# Substitutions in a minibinder against a DUF6678 family protein

A tyrosine on one of the target's helices lies at the heart of this binding site, offering a broad aromatic ring and a polar hydroxyl. The target is a DUF6678 family protein from the Rhizobium/Agrobacterium group, and the binder is a helical miniprotein of 86 residues.

Target sequence: MFYIGGINDDLRTEIHNALTERGLTSHMNDTKWYKLCTAIYEEMPFPPSYWHKDVLDDAEEPEDPQSVGSSYGDWARTPEASLGLHIEWLKVDPRYAHHRGQLIPPRIEDCSAQFRDILIRLNIPFTEEEHLFVIHGHSVGVELPRHVKTPA

Starting binder sequence: MDVNLVRWKLDKLIFKITGDLSILYNIAQRLDEVEKEAIEKGEDPDLAFAKEIYKYFESLKSKVSEELLEEYNEYLNELKEFIESN

Predicted complex (target, then binder):
């Protein structure tokens, strides 16, 4: 059970109503989001930066995930950063900048392969654009790209 | 010391001990307050951070499973050594 700060029954109902009104098709549910967040805490050497759009939000210029590092609890449920049914889409940068001083460029640790393996294992549909991963919790009835299963 | 990665290691271990992702948000907020307070007082924010984490981890001792006990004790000893060295 995913337990962070709560999507209560009233909020859940409001989200479902908005999904219906906007004709959105769901690709994620709270169970898949919980499994993703759990895998991040278990397997990732750092919390990947991300930004998202909520189903209920009208305004939509979320913070650019290319900013270094996430705050504590970004992958835990919070009013601002929790992941669940309310997420319309999530964009993730699986890179971390290790700062080495004011005049030295940071060293970039890229865990795209680890993040990709998590998404594939959990059967989460995603797209990749350079270093960004895009996960749609819900979308207008558009087929989402799926990774092609590679022969053994 | 990379404060973000220390906090990430803390979060991972707290989640392993408690199974509760919501606790992680509250702890992150408390630790941010502790660092800000230390900076305002002219104190070492890393030391203030370590002391707060040490206190919290001791309070979790009864919840630590046998599987996690080695990792818990290693982290606690690292914090204790840091605190005692500064």
């Amino acid at each position: 059970m995913f337990y962070i700060g709560g999507i209560n029954d009233d909020l859940r109902t409001e989200i479902h109503n908005a999904l219906t009104e906007r004709g959105l098709t769901s690709h994620m549910n709270d169970t898949k989001w919980y499994k993703l967040c759990t895998a991040i805490y278990e397997e990732m050497p750092f919390p990947p930066s991300y930004w998202h759009k909520d189903v209920l939000d009208d305004a939509e210029e979320p913070e650019d995930p290319q900013s270094v590092g996430s705050s504590y609890g970004d992958w835990a449920r919070t009013p601002e950063a929790s992941l669940g049914l309310h997420i319309e889409w999530l964009k993730v940068d699986p890179r971390y900048a290790h700062h080495r001083g004011q005049l030295i460029p940071p060293r970039i640790e890229d865990c795209s392969a680890q993040f990709r393996d998590i998404l594939i294992r959990l059967n989460i549909p995603f797209t990749e654009e350079e270093h960004l991963f895009v996960i749609h919790g819900h979308s207008v009835g558009v087929e989402l790209p799926r990774h092609v299963k590679t022969p053994a | 010391m990379d404060v973000n990665l220390v906090r990430w290691k803390l979060d991972k271990l707290i989640f392993k001990i408690t199974g509760d992702l919501s606790i992680l948000y509250n702890i992150a907020q408390r630790l941010d307050e502790v660092e800000k307070e230390a900076i305002e007082k002219g104190e070492d924010p890393d030391l203030a951070f370590a002391k707060e984490i040490y206190k919290y981890f001791e309070s979790l001792k009864s919840k630590v499973s046998e599987e996690l006990l080695e990792e818990y004790n290693e982290y606690l000893n690292e914090l204790k050594e840091f605190i005692e060295s500064n």

That tyrosine, Tyr41, meets the binder's first two helices. All structures and binding effects described here are computed, not measured. Each mutant is compared with the template, meaning the best design so far.

## Trp8Asn

Binder Trp8, in helix 1, lies against target Ile40, Tyr41, Phe46 and Pro47 and hydrogen-bonds to the Met44 backbone. With asparagine there, the mutant ranks far lower. No reliable binding pose emerges, probably because a small amide cannot cover the nonpolar patch that the indole ring fills.

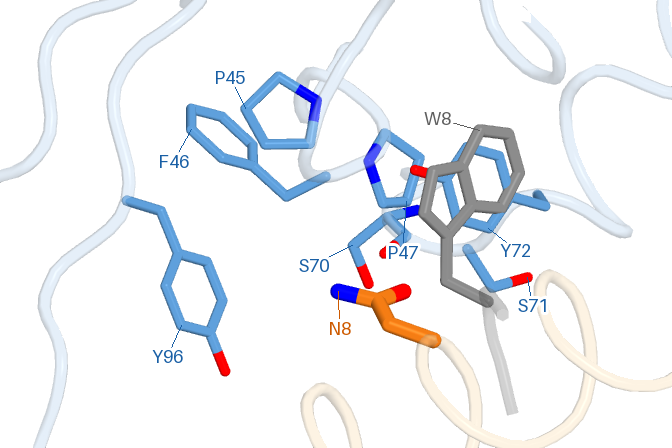
Trp8Asn, with the old side chain in gray, the new one in orange and target residues, including Phe46 and Pro47, in blue. In every panel, a dashed line is a polar contact in that particular model; some don't hold up in repeat predictions, and the text doesn't count them.

## Asp20Gln

Glutamine replaces Asp20, a binder loop residue with no lasting target contact. The calculation strongly disfavors this mutant and cannot place it with confidence. Contacts do not explain the loss, though aspartate may help shape the turn into helix 2.

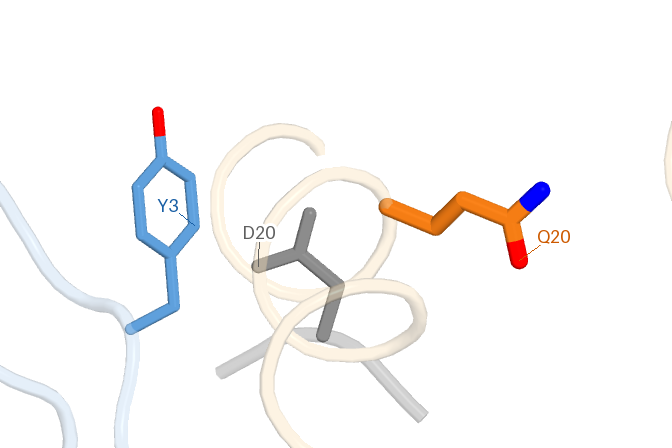
Asp20Gln, overlaid on the template's pose, near target Tyr3.

## Arg7Lys

Arg7 in binder helix 1 rests against target Tyr72. Substituting lysine is predicted to diminish binding. Lysine keeps the charge but holds no steady contact, suggesting that arginine's flat guanidinium group suits the aromatic ring better.

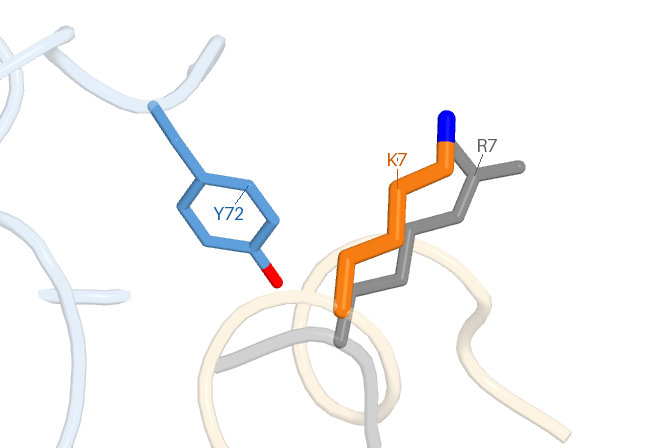
Arg7Lys beside target Tyr72.

## Asp2Met

Asp2, in the binder's opening loop, touches target Tyr96 and hydrogen-bonds to it. The methionine mutant is expected to be a weaker binder. Its placement is uncertain, and losing the carboxylate that accepts the hydrogen bond is a plausible cause.

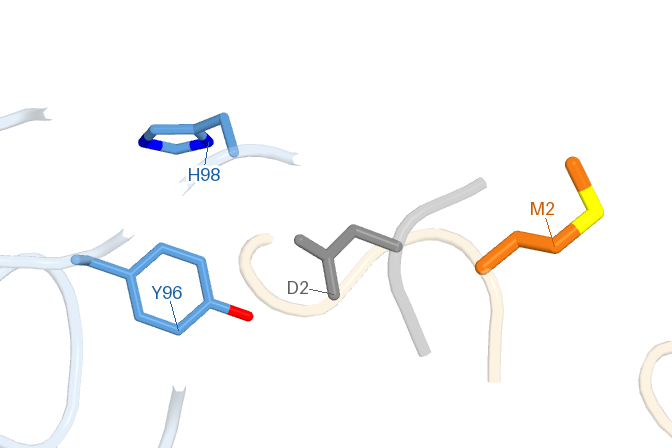
Asp2Met, overlaid on the template's pose, with target Tyr96 and His98.

## Asp2Val

Valine now takes the place of binder Asp2, the partner of target Tyr96. This substitution is predicted to destabilize the complex greatly. No dependable pose is found, perhaps because a branched hydrocarbon cannot reproduce aspartate's polar interaction.

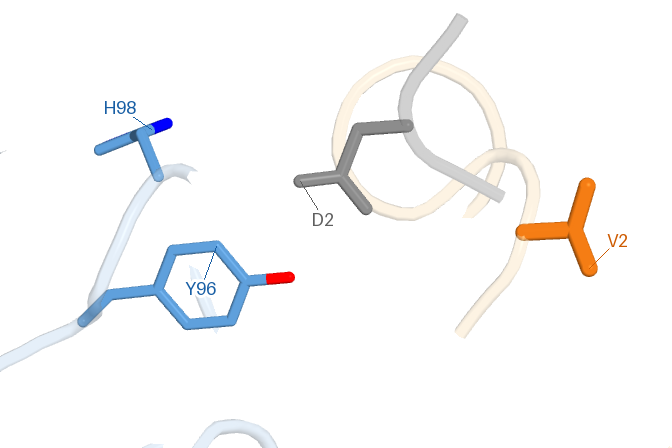
Asp2Val, overlaid on the template's pose, with target Tyr96 and His98.

## Asp20Ile

Binder Asp20, which has no steady partner on the target, becomes isoleucine. The mutant ranks far lower and lacks a credible pose. Since polar and nonpolar replacements both fare badly, the loop may depend on aspartate itself, a residue that often caps the start of a helix.

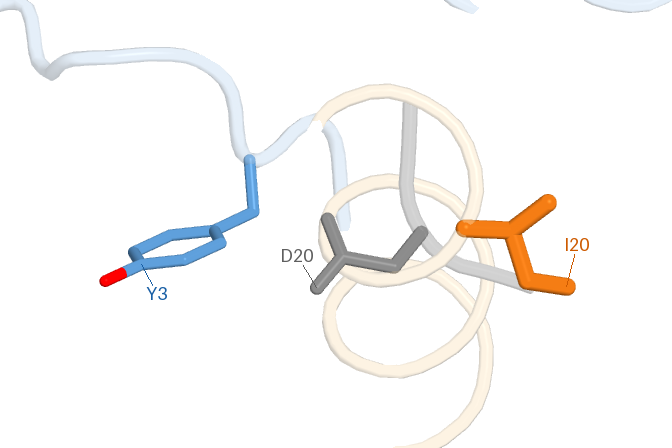
Asp20Ile, overlaid on the template's pose, near target Tyr3.

## Leu21Gln

Leu21 in binder helix 2 nestles among target Tyr34, Cys37, Tyr41 and Ala76. Glutamine here is predicted to diminish binding sharply. The binder no longer settles convincingly, most likely because burying an amide among these largely nonpolar side chains is costly.

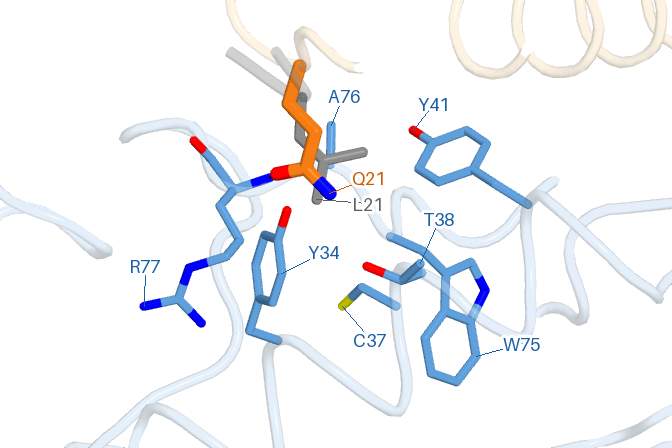
Leu21Gln among target residues including Tyr34, Cys37, Tyr41 and Ala76.

## Trp8Lys

Lysine replaces binder Trp8, whose ring covers target Ile40, Tyr41, Phe46 and Pro47. A much weaker binder is expected, and no trustworthy pose appears. Lysine, like asparagine, can donate a hydrogen bond, so the missing ingredient is probably the large aromatic surface.

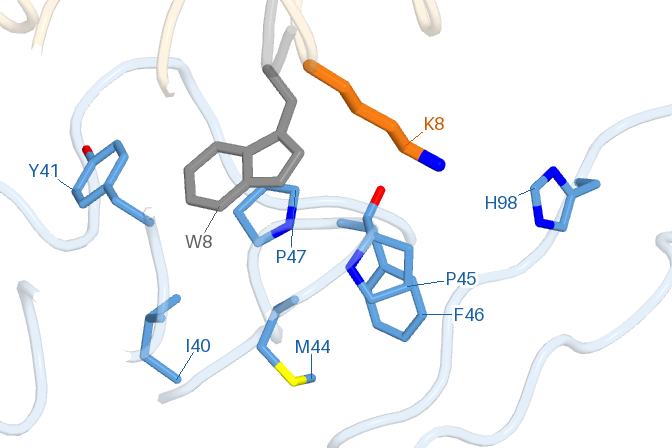
Trp8Lys, overlaid on the template's pose, with target Ile40, Tyr41, Met44, Phe46 and Pro47.

## Lys12Gln

Lys12 in binder helix 1 leans on target Tyr41 and hydrogen-bonds to the Met44 backbone. Changing it to glutamine is predicted to boost binding. Gln12 bonds to the backbones of both target residues, and a neutral amide may be easier to bury there than a charged amine. This mutant becomes the template.

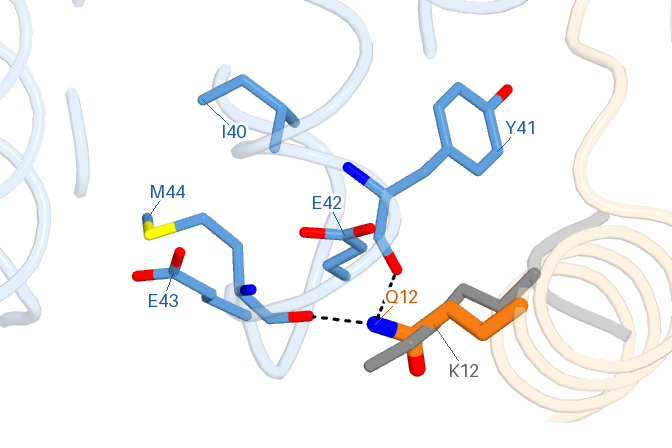
Lys12Gln beside the target stretch from Ile40 to Met44.

## Glu37Ile

Glu37 in binder helix 2 makes no sustained target contact. With isoleucine there, the rank is essentially unchanged, and the template stays. Isoleucine also finds no partner, and a new contact between binder Tyr25 and target Pro79 brings no evident benefit.

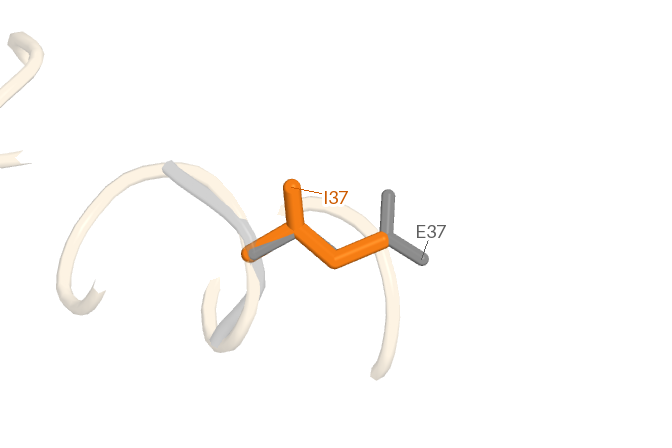
Glu37Ile, with the template overlaid on the new pose and no target residue close enough to draw.

## Asp2His

Histidine is substituted for binder Asp2, which hydrogen-bonds to target Tyr96. The calculation heavily disfavors it. Histidine only grazes Tyr96, while binder Tyr25 trades target Ile4 for Pro79. The bulkier ring seems unable to match aspartate's bonding geometry.

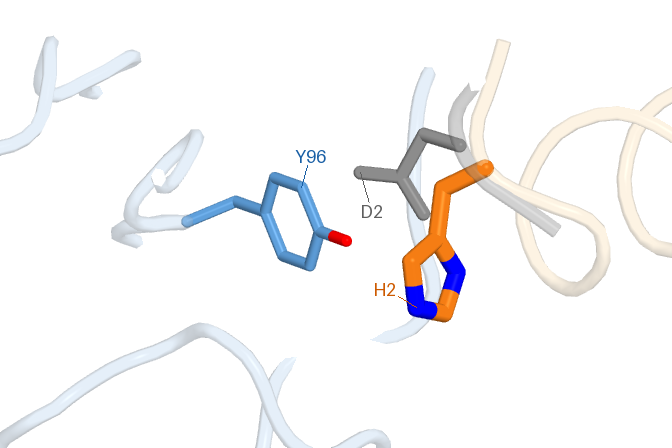
Asp2His beside target Tyr96.

## Asp2Asn

Binder Asp2, lying against target Tyr96, becomes its neutral counterpart, asparagine. The mutant ranks lower. Asparagine keeps the hydrogen bond but not the packing, while target Arg77 gains a salt bridge with binder Asp11 and a contact with binder Ala28. Taken together, the substitutions here suggest that the carboxylate matters beyond simply making a hydrogen bond.

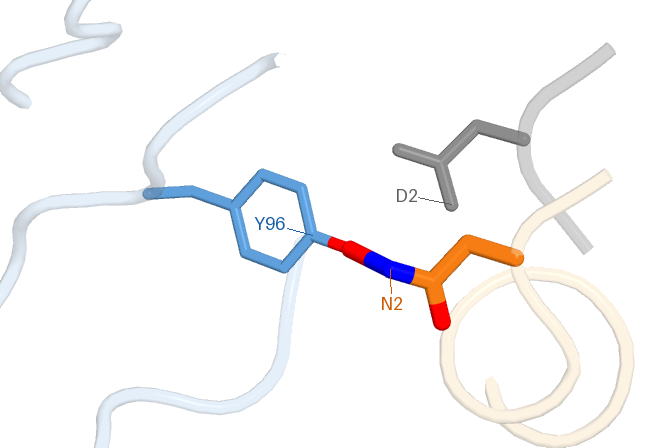
Asp2Asn beside target Tyr96.

## Glu78Ile

Glu78 in binder helix 4 has no lasting contact with the target. Isoleucine at this position is predicted to stabilize the complex, and it joins Gln12 in the template. Ile78 has no target partner either, but the pose shifts. Binder Lys16 meets target Glu42, binder Ala28 meets target Arg77, and binder Asp2 loses its packing against target Tyr96. The benefit is presumably indirect, perhaps arising from how the binder's helices fit together.

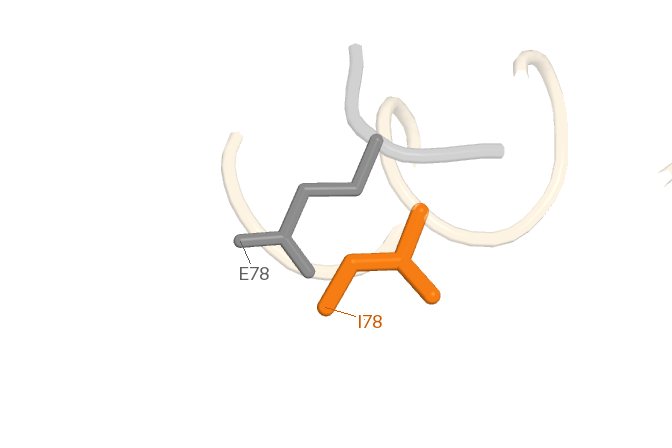
Glu78Ile, with no target residue close enough to draw.

## Ser22Met

Ser22 in binder helix 2 just brushes target Phe2. Methionine leaves predicted binding about the same and is not kept. It reaches target Tyr3, and binder Asp2 again lies against target Tyr96, but binder Lys16 leaves target Glu42. These changes may offset one another.

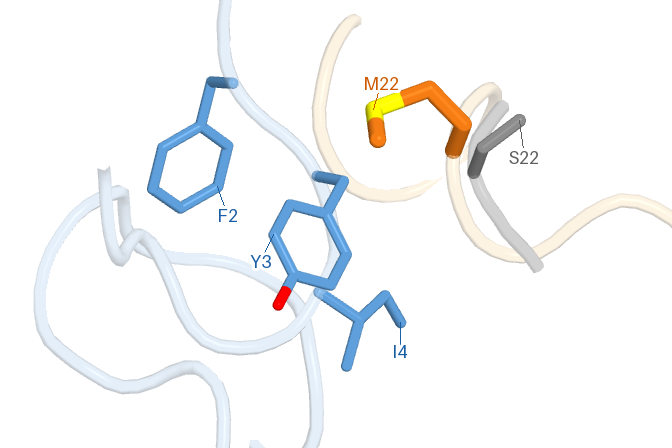
Ser22Met near target Phe2, Tyr3 and Ile4.

## Asp11Glu

Asp11 in binder helix 1 touches target Tyr41. Lengthening it to glutamate makes little difference to the rank, so aspartate stays. Glu11 keeps the contact and adds a hydrogen bond to Tyr41, while binder Lys16 loses target Glu42. An added hydrogen bond need not help, possibly because it only replaces one with water.

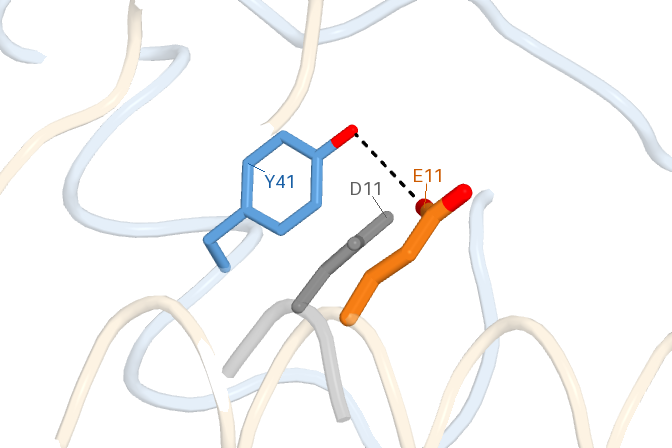
Asp11Glu beside target Tyr41.

## Gln12Lys

Binder Gln12, bonded to the backbones of target Tyr41 and Met44, reverts to lysine. The result is expected to be a weaker binder. Lysine makes those same bonds and also rests on Tyr41. Binder Asp2 and Arg7 gain packing with target Tyr96 and Tyr72, respectively, and binder Lys16 parts from target Glu42. Glutamine's advantage therefore seems to lie in its neutrality or fit rather than in extra bonds.

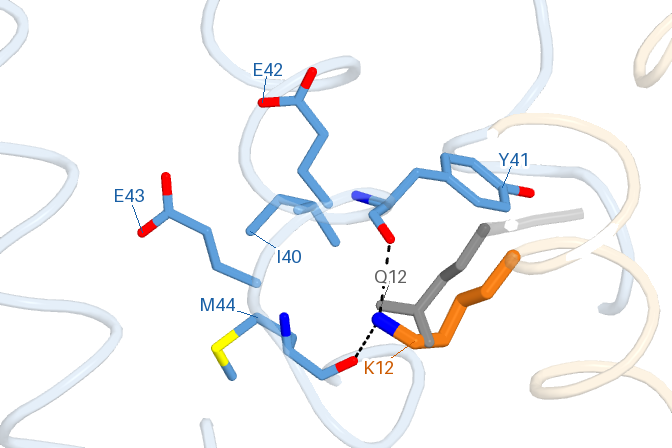
Gln12Lys beside target residues Ile40 through Met44.

## Leu24Glu

Leu24 in binder helix 2 presses against target Tyr41. Glutamate in its place is predicted to destabilize the complex severely. It hydrogen-bonds to Tyr41, but the pose moves. Binder Leu21 engages target Arg77, while binder Asp2 loses its bond to target Tyr96 and binder Leu5 leaves target Phe46. The new bond probably cannot repay the cost of putting a charge where leucine was packed.

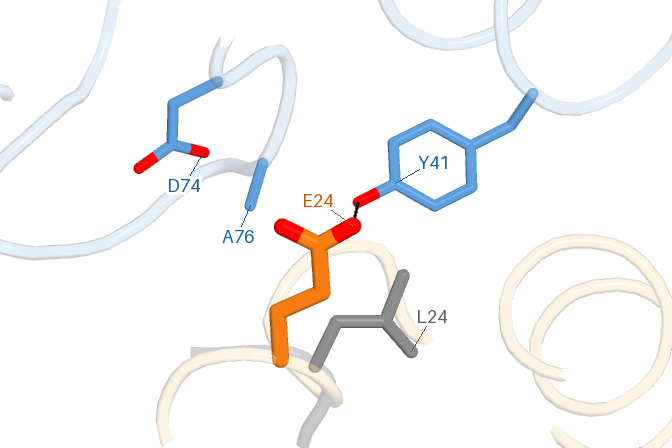
Leu24Glu, with the template overlaid on the new pose, near target Tyr41, Asp74 and Ala76.

## Gln12Glu

Glutamate replaces binder Gln12, which bonds to the target backbone at Tyr41 and Met44. The mutant ranks far lower, with no well-defined pose. Although similar in shape, glutamate cannot donate hydrogen bonds to backbone carbonyls, and nearby target Glu42 and Glu43 may repel it.

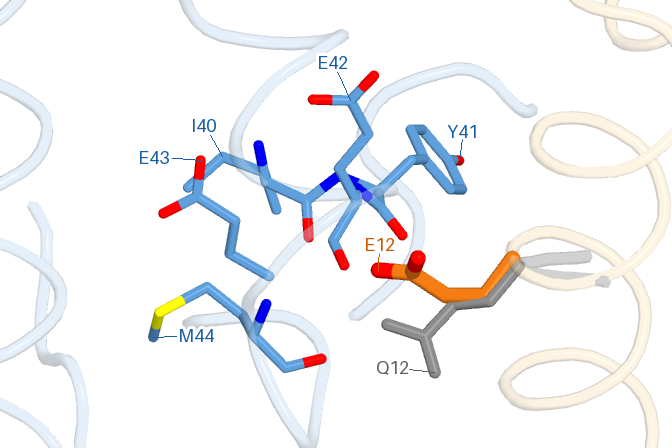
Gln12Glu, overlaid on the template's pose, with target Ile40 through Met44.

## Phe57Tyr

Phe57 in binder helix 3 has no steady target contact. Tyrosine here is favored by the calculation and enters the template. Tyr57 does not engage the target either, yet binder Asn4 and Arg7 gain hydrogen bonds to the target Tyr72 backbone, and Arg7 escapes the like charge of target Arg77. Binder Asp2 takes over from Leu5 in packing against target Tyr96, and binder Lys16 loses target Glu42. The added hydroxyl may subtly reposition helix 1, though the contacts do not show how.

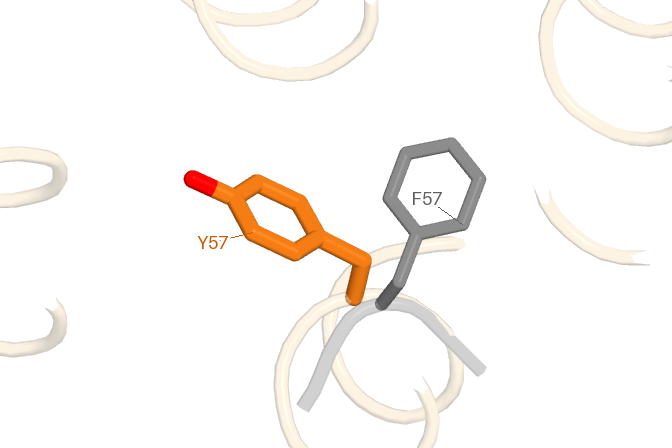
Phe57Tyr, with the template overlaid on the new pose and no target residue close enough to draw.

## Lys12Gln, Phe57Tyr and Glu78Ile together

The best design carries these three substitutions. It ranks far higher than the starting binder, and its interface is predicted with confidence.

Final binder sequence: MDVNLVRWKLDQLIFKITGDLSILYNIAQRLDEVEKEAIEKGEDPDLAFAKEIYKYYESLKSKVSEELLEEYNEYLNILKEFIESN

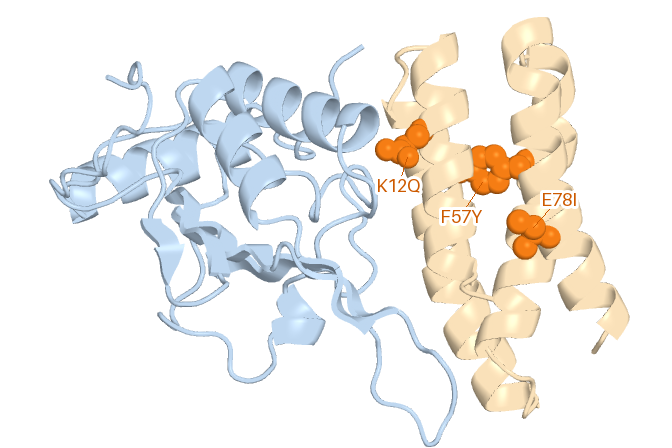
The final complex, with the target in pale blue, the binder in pale orange and the Lys12Gln, Phe57Tyr and Glu78Ile side chains as orange spheres.

## What this target wants from a binder

The predictions favor a nonpolar core around target Tyr41. Binder Trp8 supplies a large aromatic ring that extends to target Phe46 and Pro47, while binder Leu21 and Leu24 add aliphatic packing. Binder Phe15 also lies against this target helix, though no mutant tests it.

Around that core, the calculation prefers specific polar groups on the binder: a neutral glutamine at position 12 for the target backbone, aspartate at 2 for target Tyr96, and arginine over lysine at 7 for target Tyr72. It also favors binder Asp20, Tyr57 and Ile78, which probably act through the binder's own shape.

The changes to avoid, by these predictions, are polar or charged side chains at binder positions 8, 21 and 24, a charge at 12 (especially a negative one), and replacement of Asp2 or Asp20.